Edits to a helical minibinder against a Rotaria peptidase A2 domain

The site on this target, a peptidase A2 domain-containing protein from Rotaria, poses a mixed chemical problem. Its strands present hydrophobic side chains next to polar loops and exposed backbone groups, so a binder has to cover a greasy surface while replacing the hydrogen bonds of the water it displaces.

The target sequence is: MKKKKSSPLCSSSIEVPVNNIVIKVLVNTGAAISLIHETTLHNMKHKPIDTCSLKEVHIANGGFISLIGLVHLNVQLNHFNTGVNVYVTWDLVCSMLLSQVG

The starting binder, a 63-residue minibinder, is: SPEENAVTLHILYLGAALIKGRMSEREAYRMFRRVLRKVKSPRIRRKARNTYNRMLDSYRRSQ

Predicted starting complex, target first:
């Protein structure tokens, strides 16, 4: 007898090392871009924040998120490591949000 | 490139879903193939397959 898998496929959270600092990462299928909170970034050694032409993104509730720049981060899942580019903001309720291409 | 970054983020999503037990390997592969069909660059497709396989190998070793 097999139970049906639970259905949180649109989002989940996982605690993983990002630049060797374990943080809680929210992974969301609905977000257009990936974000890290500026405070979270300050707690780790990181490559320089690049300036970006994108200054803000609008969210569904009519508000917006201000973008400070773009940073390349290493995310580790067990023994798997990969680099991703993530926008820096202070308008985030979590440490880091990784988006999936919709 | 934005396209490379988006594919890598999808692979991270699939890896997280596998680790949390929310997705089977068969489901993860099916979703990966859907994303890969939208990628036209042979270089990016090759890198994506290699990255996916590294993620999957790591997941399997952790079981």
């Amino acid at each position: 007898m097999k139970k049906k898998k639970s259905s949180p496929l649109c989002s989940s959270s996982i605690e993983v090392p990002v630049n060797n600092i374990v943080i809680k990462v929210l992974v969301n299928t609905g977000a257009a871009i990936s974000l890290i909170h500026e405070t979270t970034l300050h707690n780790m050694k990181h490559k320089p924040i690049d300036t970006c032409s994108l200054k803000e993104v609008h969210i569904a509730n009519g508000g917006f998120i201000s973008l400070i720049g773009l940073v390349h981060l290493n995310v580790q899942l067990n023994h798997f490591n990969t680099g991703v580019n993530v926008y820096v903001t202070w308008d985030l309720v979590c440490s880091m949000l990784l988006s999936q291409v919709g | 490139s934005p396209e490379e970054n988006a594919v890598t983020l999808h692979i991270l999503y699939l890896g997280a879903a596998l680790i949390k037990g929310r997705m089977s390997e068969r489901e993860a592969y099916r979703m990966f193939r859907r994303v890969l069909r939208k990628v036209k660059s042979p270089r990016i497709r090759r890198k994506a397959r290699n990255t996916y396989n590294r993620m999957l190998d790591s997941y399997r070793r952790s079981q």

All structures here are predicted, and every outcome comes from a computed interface score rather than a measurement.

At the start, the binder's first helix lies across the target's Ile14, Val75, Leu77, Val84 and Leu98, while its third helix meets the target's Asn78 to Asn81. Each candidate is made from the running best and compared with it.

The first candidate has lysine in place of Ile19, asparagine in place of Ser24 and aspartate in place of Glu27, and computed binding falls sharply. No reliable pose emerges. Ile19, in the first helix, had packed against the target's Leu77, and Glu27, in the second, had formed a salt bridge with the target's Lys5. Putting charge against leucine and shortening the acid could each be costly.

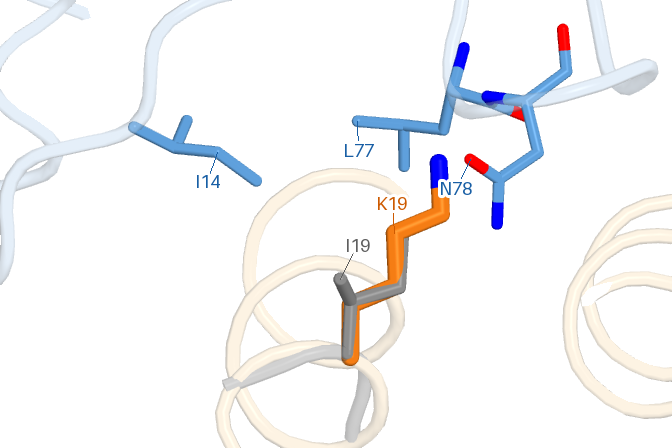
Lysine in place of Ile19, overlaid on the earlier pose by the target's Ile14, Leu77 and Asn78, with old side chains gray, new ones orange and target residues blue. Each close-up shows one of several predicted models, with close polar atoms joined by dashes; the description keeps to bonds found in a majority of the models.

Arginine in place of Ser62, alone, gives a predicted loss. The serine, at the end of the third helix, had hydrogen-bonded to the target's Asn78. A long, charged side chain may suit that spot poorly, although the new pose is too uncertain to show why.

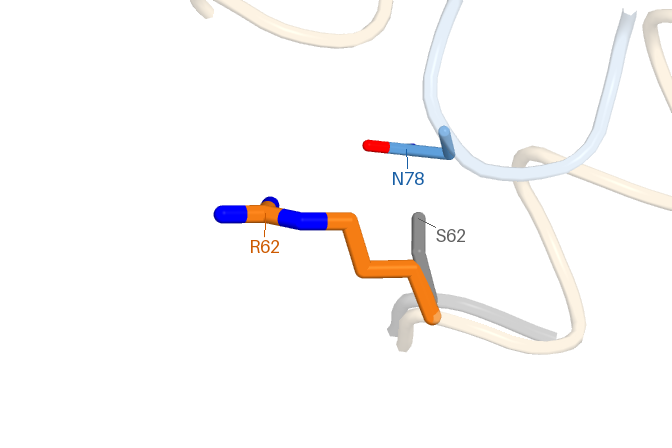
Arginine in place of Ser62, with the target's Asn78.

With isoleucine in place of Val7 and threonine in place of Leu9, computed binding rises greatly, and this becomes the running best. Both sit in the first helix, where position 7 has no consistent target contact either way. Leu9 had touched the target's Ser34, Val84 and Leu98, whereas Thr9 meets Leu98 and Ser99. A smaller, partly polar residue may suit this boundary between strand and loop, though neither edit is tested alone.

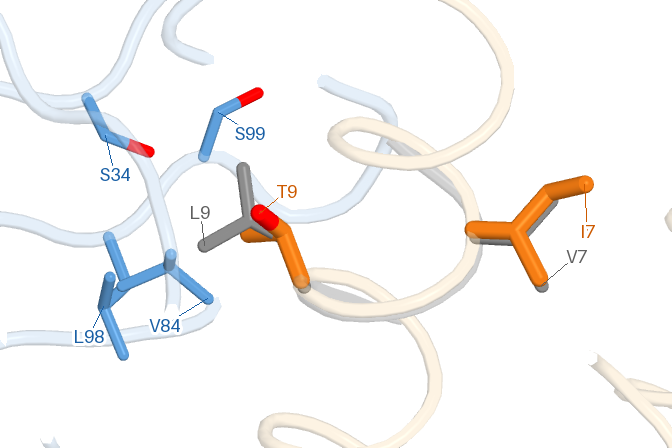
Threonine in place of Leu9 and isoleucine in place of Val7, with the target's Ser34, Val84, Leu98 and Ser99.

Leucine in place of Thr9, together with arginine in place of Ser58, is far inferior by the score. The pose becomes uncertain. Beyond reversing the threonine edit, this removes a third-helix serine that hydrogen-bonded to the backbone of the target's Leu77, His79 and Phe80. Arginine is probably too long to fit that turn.

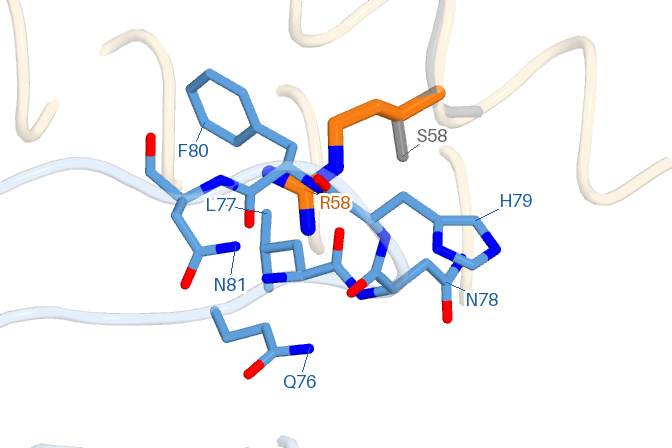
Arginine in place of Ser58, overlaid on the earlier pose by the target's Gln76 to Asn81.

A candidate with tyrosine in place of Asn5, glutamine in place of Arg54 and proline in place of Ser62 shows a large predicted loss. Tyr5 rests against the target's His72 and Asn85, and Gln54 still touches its Phe80. However, the hydrogen bonds from binder positions 5, 54 and 62, to the target's Asn85 backbone, Asn81 backbone and Asn78 respectively, all disappear. Packing apparently does not compensate.

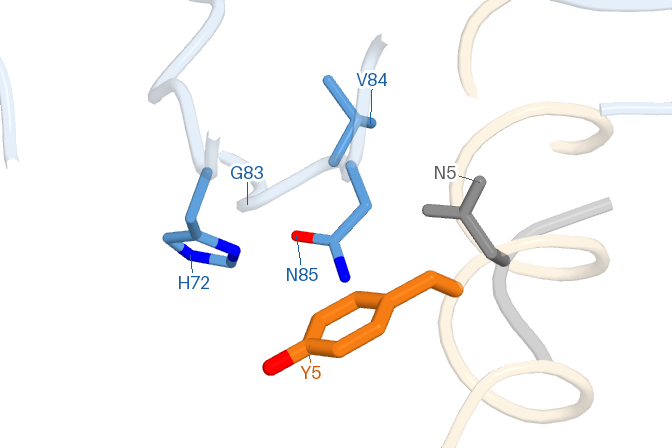
Tyrosine in place of Asn5, with the target's His72, Gly83, Val84 and Asn85.

Aspartate in place of Tyr13, tyrosine in place of Ala16 and tyrosine in place of Ser58 send computed binding far down. No dependable pose remains. Tyr13 had covered the target's Val27 and Gln100, and Ala16 had sat against its Ile14. Charge beside a valine and rings where small residues fitted are all plausible causes.

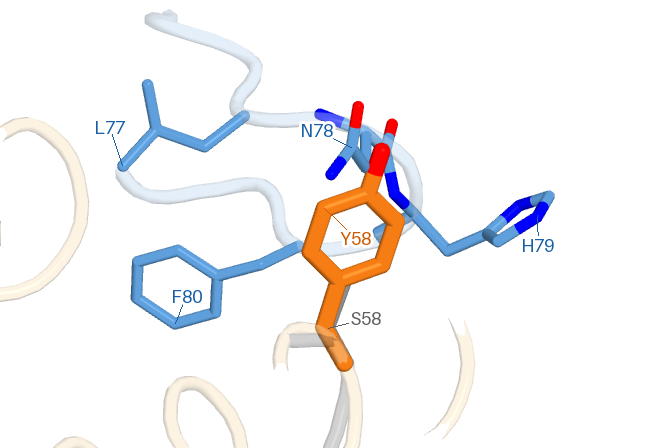
Tyrosine in place of Ser58, overlaid on the earlier pose by the target's Leu77 to Phe80.

Asparagine in place of His10, alanine in place of Val35 and glutamine in place of Asn50 bring a predicted gain, and all are carried forward. Asn10, in the first helix, keeps the histidine's hydrogen bond to the backbone of the target's Gln100, and adds another bond and packing with that residue. Positions 35 and 50 make no lasting target contact, so the amide pairing is a likely but unproven explanation.

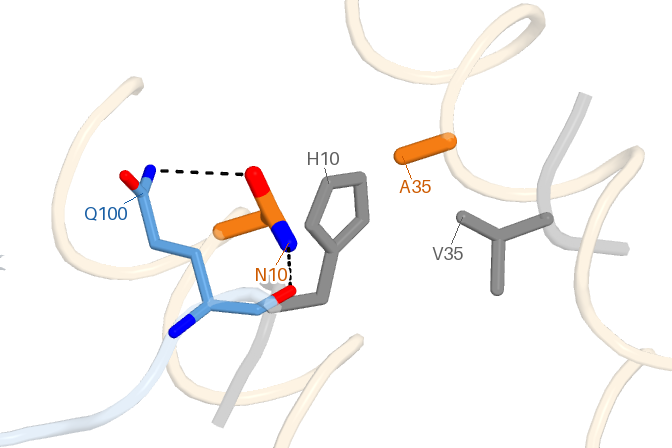
Asparagine in place of His10 and alanine in place of Val35, with the target's Gln100.

The candidate with arginine in place of both Ile19 and Ser58 is far inferior by the score. It yields no trustworthy pose. Large cations replace residues that packed on the target's Leu77 and Phe80 respectively, and crowding or buried charge at either spot could be responsible.

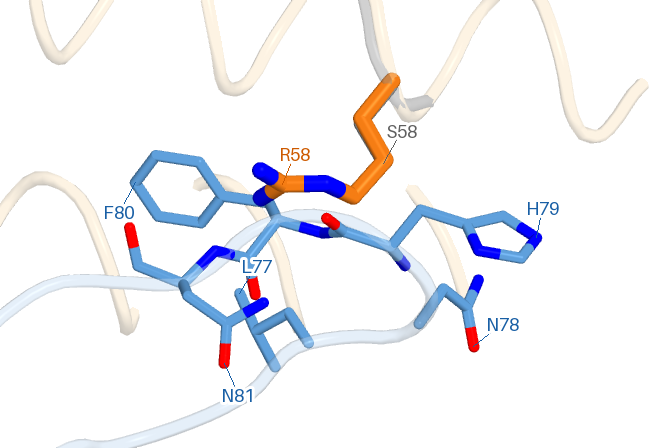
Arginine in place of Ser58, overlaid on the earlier pose by the target's Leu77 to Asn81.

Computed binding goes down with methionine in place of Ala6 and leucine in place of Met55. Ala6, early in the first helix, had packed on the target's Val101, while the larger methionine only grazes Val101 and Gly102. Leu55, in the third helix, retains contact with the target's Phe80, though its branched shape may fit the ring less well.

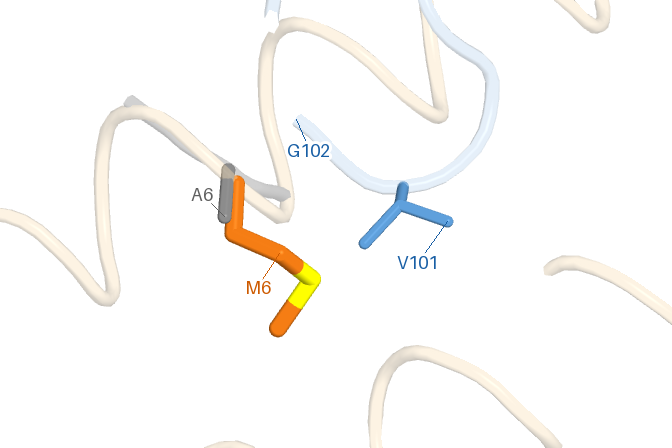
Methionine in place of Ala6, with the old binder overlaid on the new pose by the target's Val101 and Gly102.

Aspartate in place of Ala16, glutamate in place of Lys20 and asparagine in place of Ser58 produce a large predicted loss. Asp16 puts an acid against the target's hydrophobic Ile14. Glu20 lacks lysine's donor group and loses the hydrogen bond to the target's Ser13 backbone. Asn58 bonds to the target's Leu77 and His79 backbone instead of Phe80, so the first-helix acids seem the likelier problem.

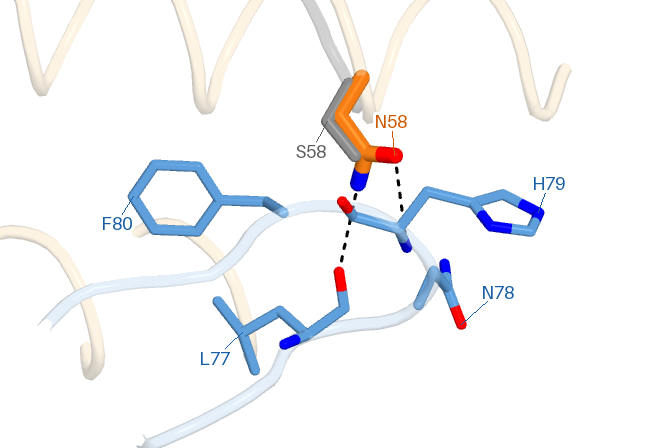
Asparagine in place of Ser58, with the target's Leu77 to Phe80.

For tyrosine in place of Ala6, serine in place of Tyr13 and glutamate in place of Met55, computed binding drops steeply. The model cannot place this binder with confidence. The edits plausibly crowd the target's Val101, uncover its Val27 and set a charge against its Phe80.

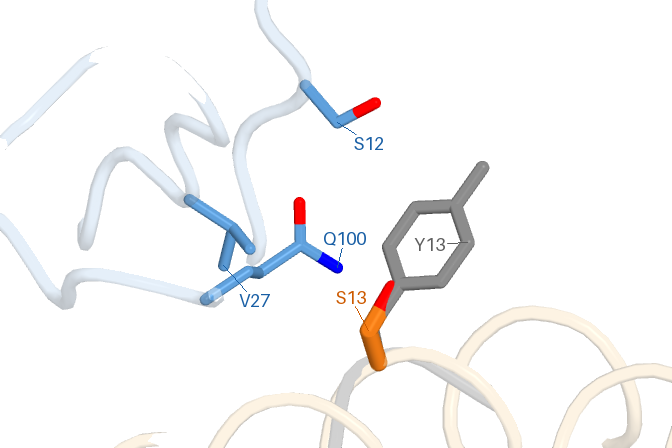
Serine in place of Tyr13, overlaid on the earlier pose by the target's Ser12, Val27 and Gln100.

Valine in place of Ile44 leaves computed binding essentially level, and the edit is not kept. Neither residue at this third-helix position consistently reaches the target. The binder's Leu12 picks up the target's Leu98, without evident benefit.

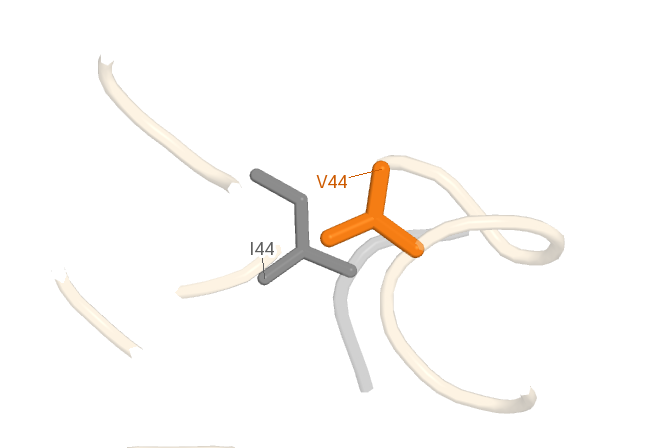
Valine in place of Ile44, with no target residue near enough to draw.

Asparagine in place of Ala17 is superior by the score and becomes the running best. The alanine, in the first helix, had no regular target contact, whereas the amide reaches the target's Asn28 and hydrogen-bonds to it. The binder's Leu12 again gains the target's Leu98, but that accompanied no gain in the previous candidate, so the new bond is the better explanation.

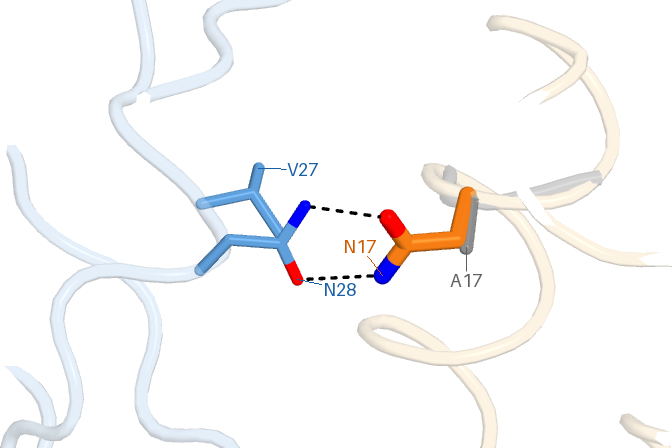
Asparagine in place of Ala17, with the old binder overlaid on the new pose by the target's Val27 and Asn28.

A large predicted loss follows from valine in place of Ala6 and isoleucine in place of Met55. Val6 adds contact with the target's Val101, and Ile55 with its Leu77. Yet the binder shifts, its Ile11 leaving the target's Phe80 and its Leu12 leaving the target's Val84 and Leu98. These β-branched residues, which also suit helices less well, may displace the central packing.

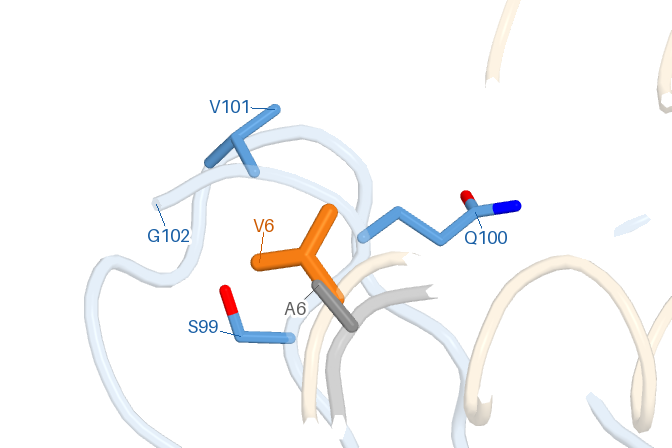
Valine in place of Ala6, with the old binder overlaid on the new pose by the target's Ser99 to Gly102.

Arginine in place of Glu27 with asparagine in place of Ser58 is inferior by the score. Position 27 now has no stable target contact with either residue. Asn58 touches the target's His79 and Phe80 but makes none of serine's backbone hydrogen bonds, and the pose moves, again costing the binder's Ile11 and Leu12 packing. The compact hydroxyl seems to fit this turn better.

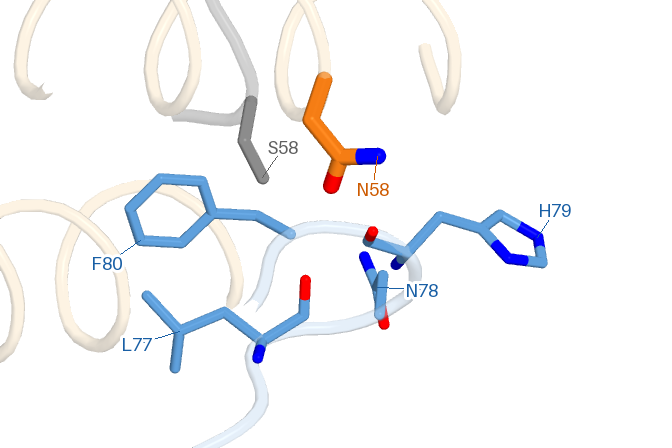
Asparagine in place of Ser58, with the target's Leu77 to Phe80.

Tryptophan in place of Thr9, leucine in place of Ile11 and lysine in place of Glu27 lower computed binding greatly. Trp9 hydrogen-bonds to the target's Ser34 and packs on its Val84, Met96 and Leu98, but the pose changes and the binder's Leu12 loses Val84 and Leu98. Leu11 gives up the target's Phe80, and Lys27 stays clear of the interface. The indole may take space that Leu12 uses better.

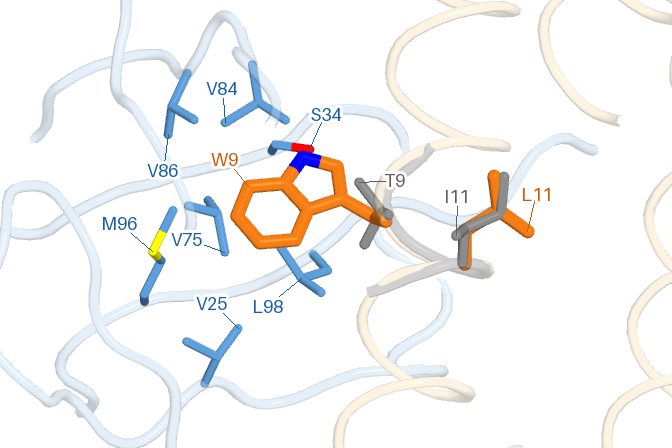
Tryptophan in place of Thr9 and leucine in place of Ile11, with the old binder overlaid on the new pose near the target's Ser34, Val84, Met96 and Leu98.

Methionine in place of Arg22 and glutamine in place of Thr51 make little difference to the score, and neither is kept. Met22, in a binder loop, loses arginine's hydrogen bond to the target's Ser11 backbone. Gln51, in the third helix, stays on the target's Phe80 and gains a bond to its Thr82. The effects may cancel, or both may be small.

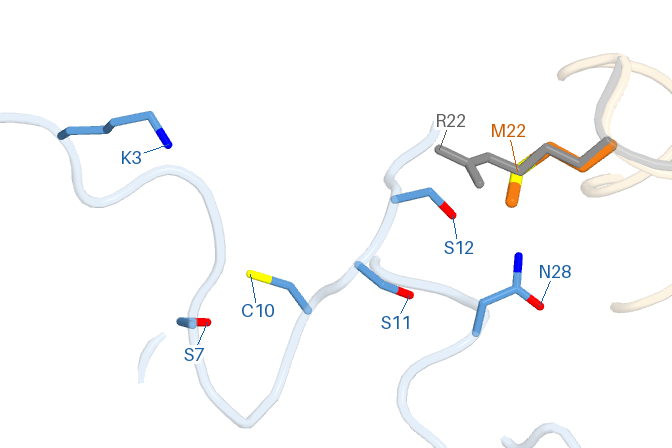
Methionine in place of Arg22, near the target's Cys10, Ser11, Ser12 and Asn28.

Phenylalanine in place of Thr51, alone, causes a large predicted loss. The ring touches the target's Phe80 and Thr82, but the binder is displaced, and its Asn5, Thr8 and Ile11 lose packing on the target's Asn85, Val84 and Phe80 respectively. A rigid ring apparently cannot fit where threonine and flexible glutamine can.

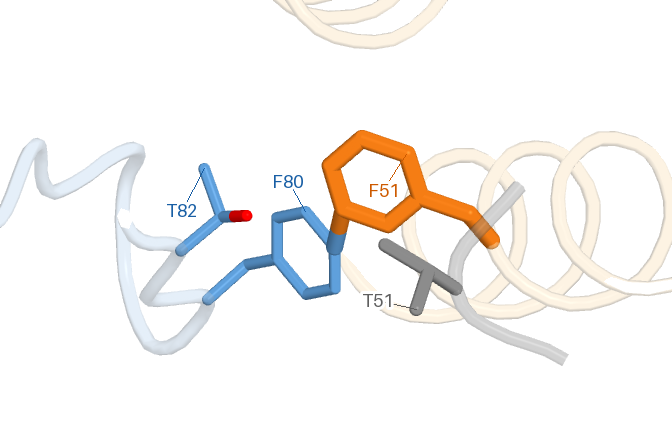
Phenylalanine in place of Thr51, with the target's Phe80 and Thr82.

The overall best carries Ile7, Thr9, Asn10, Asn17, Ala35 and Gln50. It is far superior to the start by the score, and its interface is predicted with confidence.

Its sequence is: SPEENAITTNILYLGANLIKGRMSEREAYRMFRRALRKVKSPRIRRKARQTYNRMLDSYRRSQ

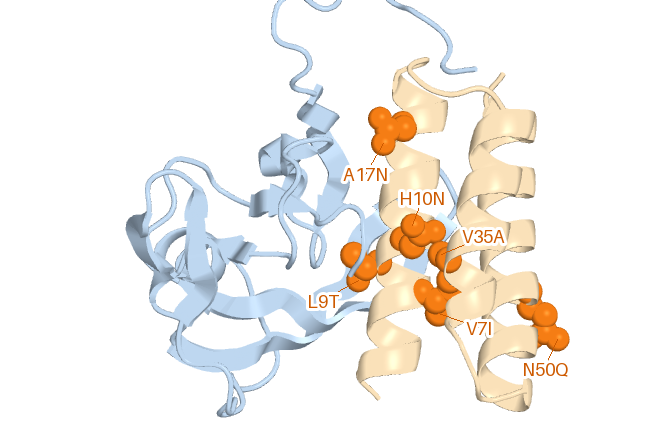
The final complex, with the target pale blue, the binder pale orange and side chains that differ from the start as orange spheres.

The predictions favor a closely fitted hydrophobic center. The binder's Leu12 lies on the target's Val75, Leu77, Val84 and Leu98, its Ala16 and Ile19 cover the target's Ile14, and its Ile11, Thr51 and Met55 surround the target's Phe80. Around this center, they favor binder side chains that can hydrogen-bond: Asn5, Lys20, Arg54 and Ser58 to the target's backbone, Tyr13 and Asn17 to its Asn28, and Ser62 to its Asn78. Asn10 is also favored, although its bonds to the target's Gln100 do not persist in the final model.

The predictions disfavor bulk at binder positions 6, 9 and 58, a ring at 51, arginine at 62, and charge at 13, 16, 19 or 55, though most of this evidence comes from combined edits. Added contacts tend to accompany a predicted loss when they disturb the central packing of the first helix.